# Minibinder variants against DNA-deoxyinosine glycosylase

This site on a bacterial DNA-deoxyinosine glycosylase mixes nonpolar methionine and phenylalanine surfaces with serine-rich loops and charges of both signs. A binder has to cover the oily parts without stranding polar groups away from water. All binding effects described here are estimated from modeled structures, and none has been tested at the bench.

Target sequence: MTLSTRPSVPESGGRLYGFPPAADANARVLILGSMPSEASLKAGAYYAHPRNRFWPVMGELLGFAPDSPYAERIQALKDHRIALWDTIGSCERTGSLDSAILRPEVNPLGDFLAAHSGIRLVCLNGSMSEKMWRTFALPQIDESQRASIRALRMPSTSPANARWRLEDLARVWGDALLPMLSPGL

Starting binder, 66 residues: QESNRERVLKFMIELVRKEMKKNPALAAAVNAALAAGEGEFSLKTDGRTYRFRVRSGKIEFIERLD

The two are predicted to dock like this:
């Protein structure tokens, strides 16, 4: 019953669920956000705000059009061994409804990382993602695995980070991601 | 895990407290909602906007807006 990338917006009856991780077993990189925005939850898609530069940056780095179908964009990330998730998910109680109000909860990142032991790099999409990583994620991670993971705070792709131009975002994100995407020679 | 929601709420309330110290308008809005035992306020920090509600004199975190 694990929800895939389907919308998390509540249906009748008040149930709401956040995004599952988008990952293949062979992931080498995790791109980790803080928590899903309202726009992304309504759209049922990671980084769905029209002005978020995440998809333009990934499209430039990985060679896809940022307006291509969402499932194809997600598959392109997976094909390049890139996983997506957030530190904080959304969860709603059935039968006791706070309208469309979300109930944020810490995602089980320790279990996720243990199941994806090939991850060596975590790219933290913005300052809040880094703060939440330190607070909620690091304590969940076994010490030996924690030592094998490099965590980098990345400039946020959010439209709120309006001072970063697209090409500068792509350069900094590319510097971090592209070395991890090359097969070992 | 139920305690994980409490941990998130505690984290978000700490962000509110830190911003109240340097944002008198936010402090006024938060204090007014607490005094009334109800209300809503928004926190803008790290370029993000977070919505909160006061119900029965207690702060609840609702969502990230942007």
């Amino acid at each position: 019953m694990t929800l895939s990338t389907r919308p998390s917006v509540p249906e009748s009856g008040g149930r709401l669920y956040g995004f599952p991780p988008a990952a293949d077993a062979n992931a080498r990189v995790l791109i980790l956000g803080s928590m899903p925005s309202e726009a992304s939850l309504k759209a049922g898609a990671y980084y769905a705000h029209p002005r978020n530069r995440f998809w333009p940056v990934m499209g430039e780095l990985l060679g896809f059009a940022p307006d291509s179908p969402y499932a194809e964009r997600i598959q392109a990330l997976k094909d390049h061994r890139i996983a997506l998730w957030d530190t904080i998910g959304s969860c709603e109680r059935t039968g006791s409804l706070d309208s469309a109000i979300l109930r944020p909860e810490v995602n089980p990142l320790g279990d996720f990382l243990a199941a994806h032991s090939g991850i060596r790099l975590v790219c933290l999409n913005g300052s809040m993602s880094e703060k939440m990583w330190r607070t909620f994620a690091l304590p969940q991670i076994d010490e030996s695995q924690r030592a094998s993971i490099r965590a980098l705070r990345m400039p946020s792709t959010s439209p709120a980070n309006a001072r970063w131009r697209l090409e500068d975002l792509a350069r900094v994100w590319g510097d971090a991601l592209l070395p991890m995407l090359s097969p070992g020679l | 895990q139920e305690s994980n929601r409490e941990r998130v709420l505690k984290f978000m309330i700490e962000l509110v407290r830190k911003e109240m110290k340097k944002n008198p308008a936010l402090a006024a809005a938060v204090n007014a909602a607490l005094a009334a035992g109800e209300g809503e306020f928004s926190l803008k920090t790290d370029g993000r906007t977070y919505r909160f509600r006061v119900r029965s004199g207690k702060i609840e975190f609702i969502e990230r807006l942007d």

At the start, the binder's first helix sets V8 against target I88, P104 and E105, and F11 against target M128, K131, M132, T135 and F136. Its third strand runs past target M35, S37 and E38.

## Trial 1: T to F at position 45

This edit leaves the binder's predicted hold far looser than at the start. Binder T45, on the first strand, only grazes target M128. The variant cannot be placed reliably on the target, so contacts do not explain the loss.

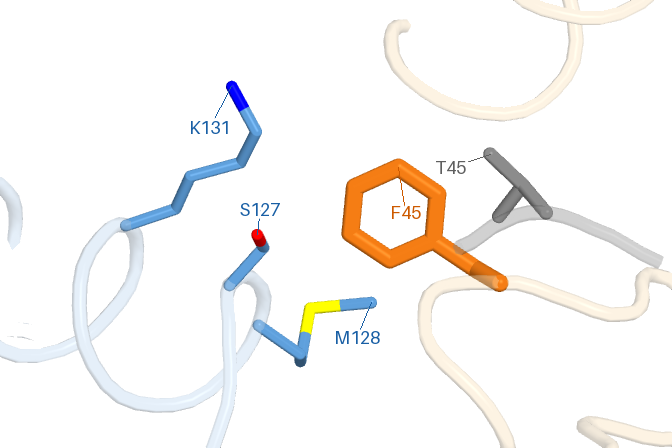
T to F at position 45 beside target S127, M128 and K131, with the old side chain gray, the new one orange and target residues blue. Here and below, any dashes link polar atoms that lie close in one sampled model; the text follows the consensus of the predictions, so the two can differ.

## Trial 2: N to D at position 4, L to Q at 15, E to R at 63

Built from the starting design, this variant is predicted to be much the weaker binder. Beforehand, binder N4 rests on target E105 and V106, binder L15 covers target M128, and binder E63 lies near the like charge of target E38. No dependable complex emerges. An acid beside target E105 or a polar group on M128 could outweigh any charge relief, but the effects are not separated.

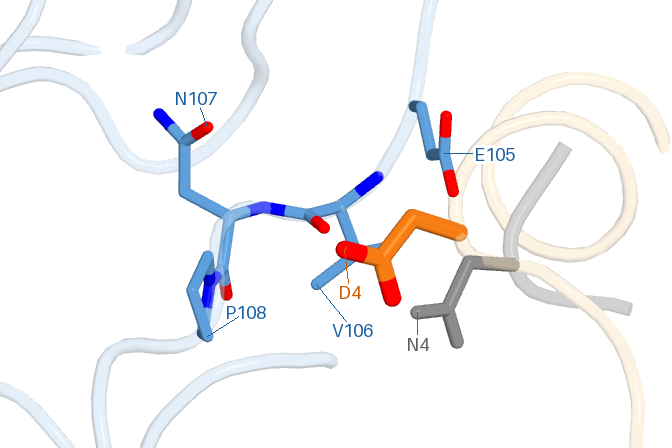
N to D at position 4, overlaid on the earlier pose, near target E105, V106, N107 and P108.

## Trial 3: N to S at position 4

With this edit, the binder is expected to bind far less avidly. Its placement becomes uncertain. Serine may be too short to reproduce the fit of asparagine against target E105 and V106.

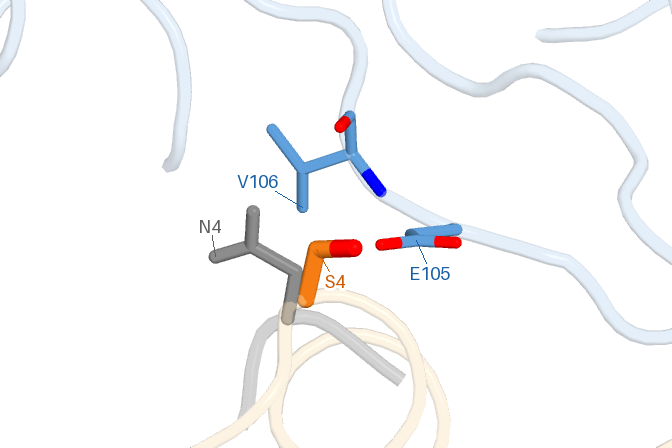
N to S at position 4, overlaid on the earlier pose, near target E105 and V106.

## Trial 4: M to E at position 12

This variant shows a large loss in computed affinity. Binder M12, on the first helix, lightly touches target M35 and M132. The variant finds no clear binding position, perhaps because a charge is costly in such nonpolar surroundings.

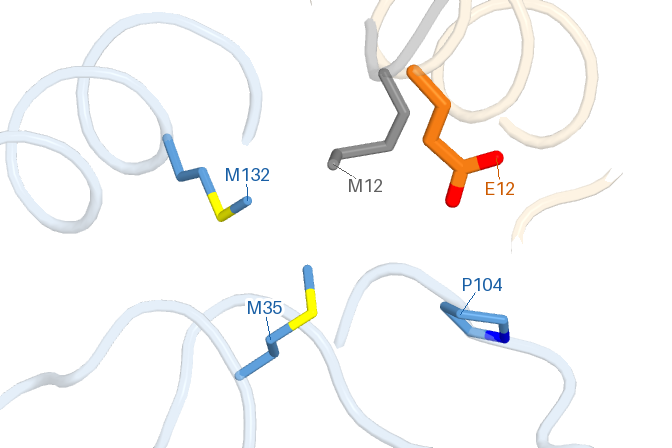
M to E at position 12, overlaid on the earlier pose, near target M35, P104 and M132.

## Trial 5: R to H at position 5, R to V at 64

This pair is a predicted winner by a wide margin, and both edits are carried forward. On the first helix, binder R5 forms a salt bridge with target E105, whereas H5 hydrogen-bonds to target R103 and rests on P104. On the third strand, V64 gives up the arginine's hydrogen bond to the target M35 backbone, but still lies against target M35 and S37 and keeps the backbone bond with E38.

Elsewhere, binder D46 gains contacts with target G126 and S158, and binder R48 bonds to target S34. Valine's preference for strands may help, though neither edit can be credited alone.

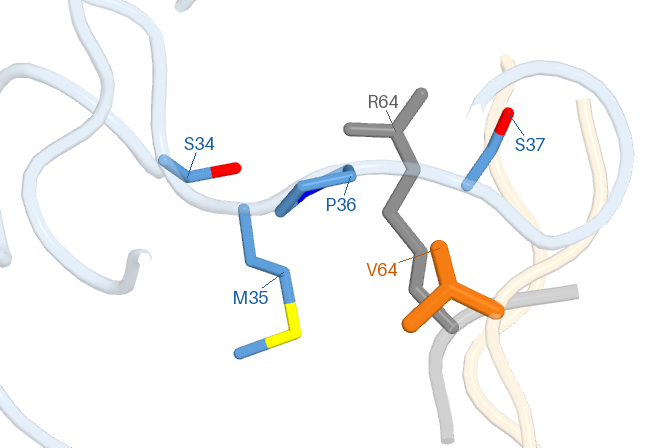
R to V at position 64 beside target S34, M35, P36 and S37.

## Trial 6: T to F at position 45

Modeled binding is improved over the best design so far, and the edit is kept. Binder T45, now hydrogen-bonded to target S127, gives way to a ring lying against target M128 and K131. The added nonpolar contact plausibly outweighs losing that bond and another between binder D46 and target S158. The same edit fares badly in trial 1, so its value depends on the changes at binder positions 5 and 64.

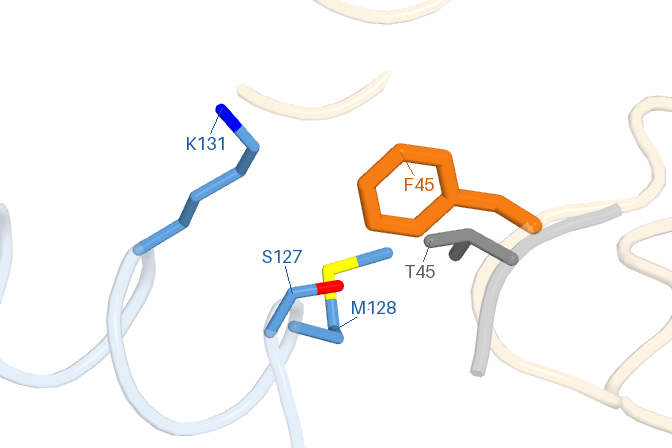
T to F at position 45 beside target S127, M128 and K131.

## Trial 7: F to Q at position 11, F to L at 45, R to Y at 48

These edits leave the predicted hold far looser than that of the best design so far. The binder sits differently: Q11 meets target P139 instead of the patch from M128 to F136, and L45 makes no lasting contact. Binder position 48 trades a bond to the target M35 backbone for contact with K131. Removing both phenylalanines probably weakens the nonpolar anchor, although the arginine may matter too.

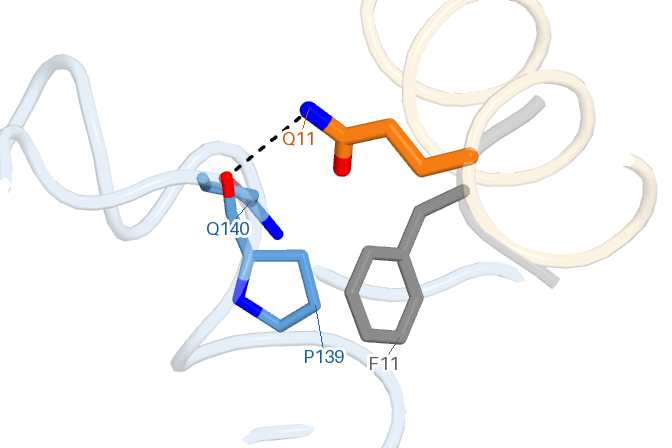
F to Q at position 11, with the old binder overlaid on the new pose, near target P139 and Q140.

## Trial 8: D to Y at position 46, R to M at 53, R to H at 55

Built from the best design so far, this variant is computed to be far weaker. Binder D46, in a loop, hydrogen-bonds to target S127 and the backbone of S127 and M128. On the second strand, R53 bonds to the backbone of target S99 and A100, and binder R55 touches target S99. The variant has no trustworthy placement. Bulky tyrosine may be unable to replace the compact carboxylate, but it is not tested alone.

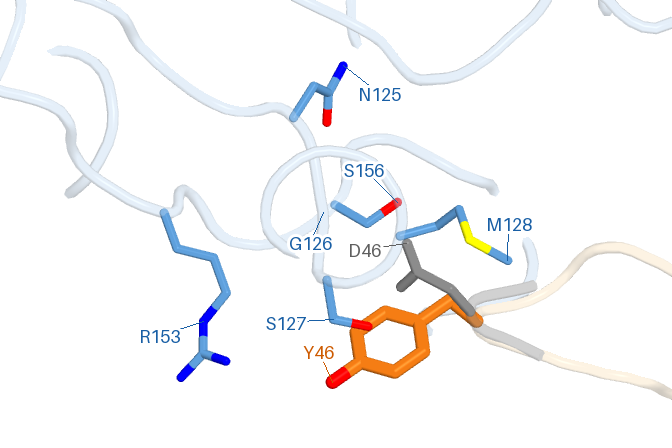
D to Y at position 46, overlaid on the earlier pose, near target G126, S127 and M128.

## Trial 9: Y to R at position 50, F to M at 61, D to N at 66

With these edits, the binder is predicted to bind much less avidly. Beforehand, binder Y50 covers target M128, binder F61 lies against target M35, L102 and P104, and binder D66 bonds to target S37. The new contacts are uncertain, though a charge beside target M128 is one possible cause.

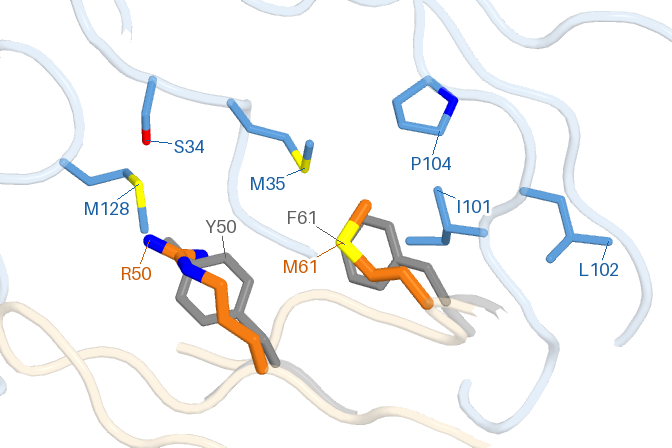
F to M at position 61 and Y to R at position 50 near target M35, L102, P104 and M128.

## Trial 10: I to P at position 62, V to A at 64

The modeled result is a large loss in affinity. Binder I62 only brushes target A100, I101 and L102, while binder V64 sits on target M35 and S37. The variant does not dock convincingly. Proline may distort the third strand, and alanine offers less surface for packing.

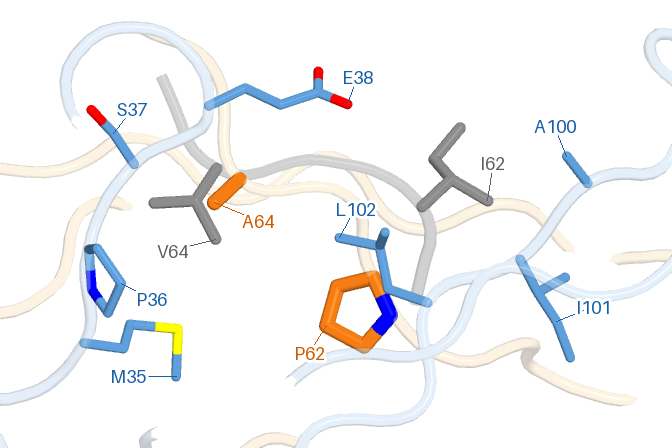
V to A at position 64 and I to P at position 62, overlaid on the earlier pose, near target M35, S37, I101 and L102.

## Trial 11: G to I at position 47, I to Q at 62

This pair is a predicted loser for binding. In the binder loop, I47 presses on target S158, A160 and N161, where glycine hardly reaches, while binder Q62 only skims target L102. Binder V8 gains contact with target E105, but binder H5, M12 and L15 lose target P104, M128 and K131, respectively. Extra bulk in the loop may come at the expense of the helix's fit.

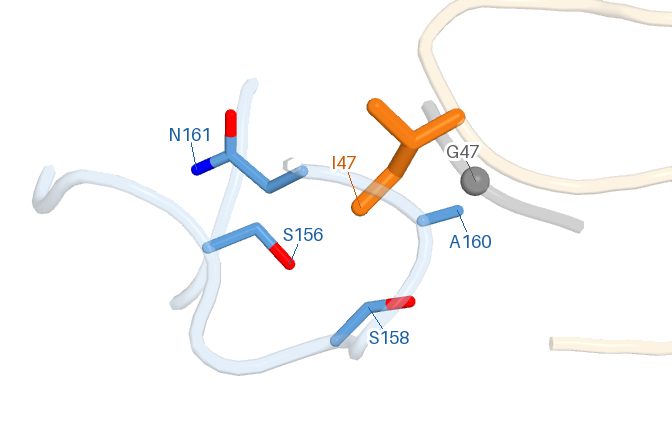
G to I at position 47 beside target S156, S158, A160 and N161.

## Trial 12: H to E at position 5, D to Y at 46, F to L at 61

Predicted binding is severely impaired. The edits remove the histidine bonded to target R103, the aspartate bonded to target S127 and the ring on target M35, L102 and P104, and no reliable arrangement results. Tyrosine at binder position 46 again accompanies a large loss, which is suggestive but not proof.

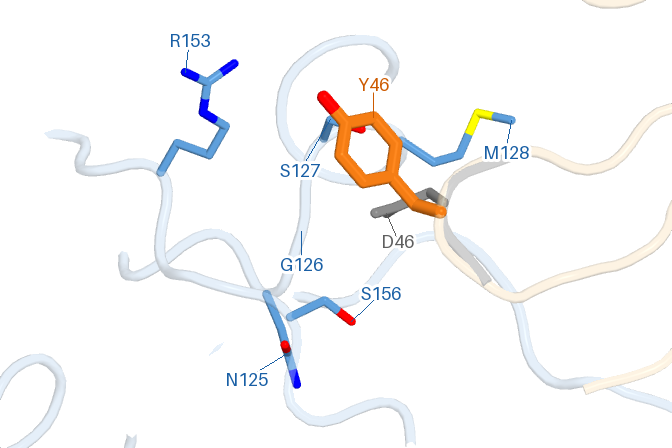
D to Y at position 46, overlaid on the earlier pose, near target G126, S127 and M128.

## Trial 13: M to L at position 12

This edit leaves the computed hold far looser. In the best design so far, binder M12 rests on target M128, and with leucine the complex is poorly defined. The contacts do not explain so large an effect from so mild a change.

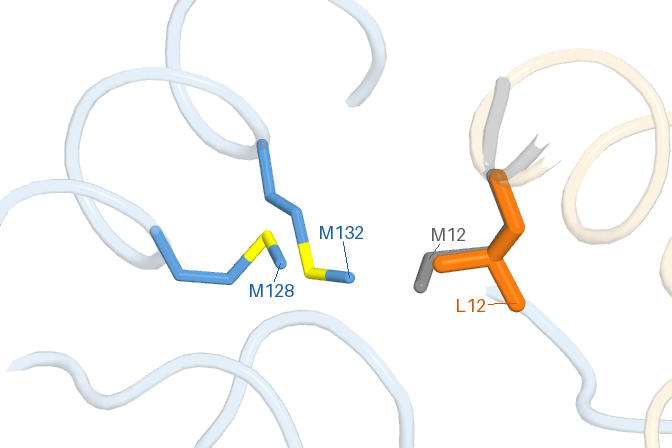
M to L at position 12, overlaid on the earlier pose, near target M128 and M132.

## Trial 14: R to I at position 7, R to Y at 53, V to S at 64

This variant is modeled as a weaker binder than the best design so far. Binder I7 keeps the arginine's contact with target F136, but binder Y53 loses the bonds to target S99 and A100. Binder S64 retains target M35 and bonds to the E38 backbone while letting go of S37. Helix contacts shift too, so the cost may be spread over several places.

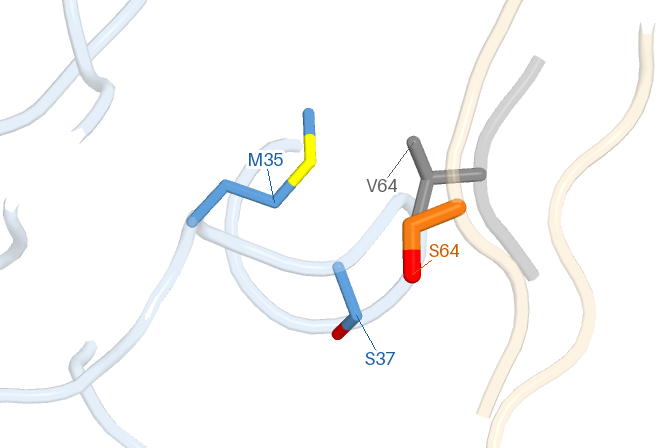
V to S at position 64 beside target M35 and S37.

## Trial 15: F to P at position 61

With this edit, the binder is expected to bind about as before, and the edit is not kept. Proline loses the phenyl ring's contacts with target M35 and P104 but retains the packing and backbone hydrogen bond with L102, presumably through its carbonyl. This suggests that the aromatic ring is dispensable here.

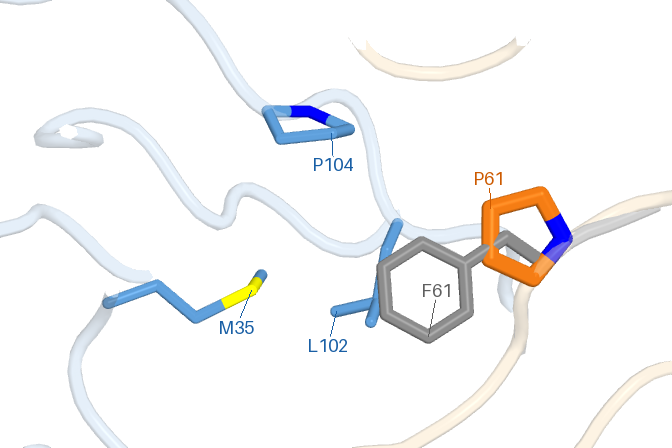
F to P at position 61 beside target M35, L102 and P104.

## Trial 16: M to L at position 12, K to E at 18, R to K at 55

This variant shows a gain in predicted affinity, and all three edits are kept. Binder position 12 leaves target M128 and just grazes M132, while binder position 55 loses target S99. On the first helix, E18 comes within reach of target K131, where lysine makes no lasting contact. Binder V8 and E63 gain contact with target E105 and E38, respectively.

A better charge match with target K131 may help, but that edit is not isolated. Since leucine alone fares badly in trial 13, its effect appears to depend on the accompanying edits.

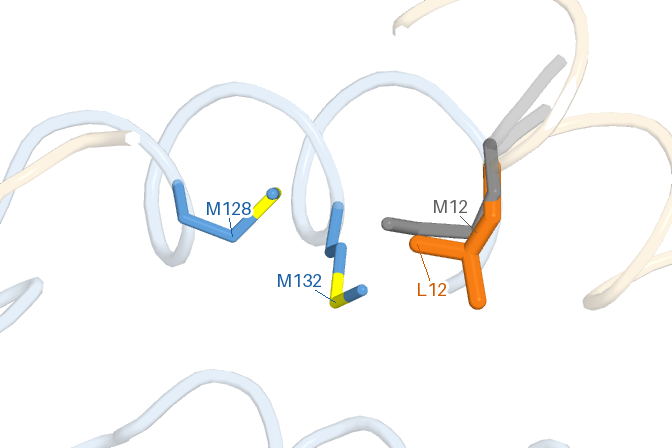
M to L at position 12 beside target M128 and M132.

## What this target wants from a binder

The trial 16 variant is the best overall and is predicted to bind far better than the start. It carries H5, L12, E18, F45, K55 and V64.

Final sequence: QESNHERVLKFLIELVREEMKKNPALAAAVNAALAAGEGEFSLKFDGRTYRFRVKSGKIEFIEVLD

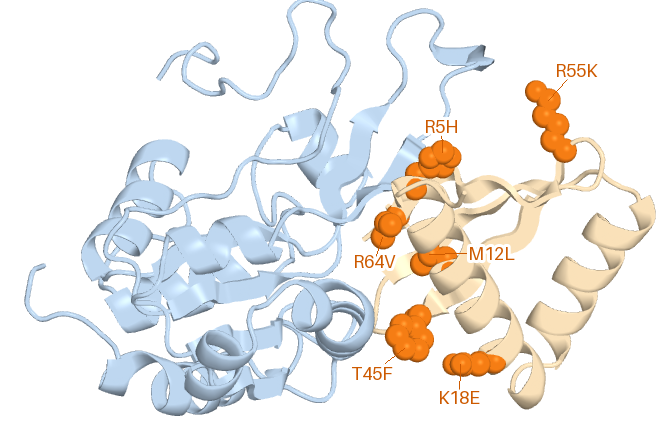
The final complex, with the target pale blue, the binder pale orange and side chains that differ from the start as orange spheres.

The predictions favor nonpolar cover around target M128, supplied by binder F11, L15, F45 and Y50, with binder V8 against target I88 and P104. Around this core they favor hydrogen bonds: binder N4 to the target V106 backbone, binder H5 to target R103, binder D46 to target S127, and binder R48 to target S34 and M35. On the third strand, a compact valine suits position 64, while position 61 tolerates proline, which keeps the backbone bond to target L102.

The predictions disfavor serine at binder position 4 and glutamate at 12. Less certainly, because the edits come in groups, they disfavor polar replacements at 11, 15 and 50, tyrosine at 46, bulk at 47 and proline at 62. Binder F45 and L12 each fare badly in one setting and well in another, so they are best used with the edits that accompany them here.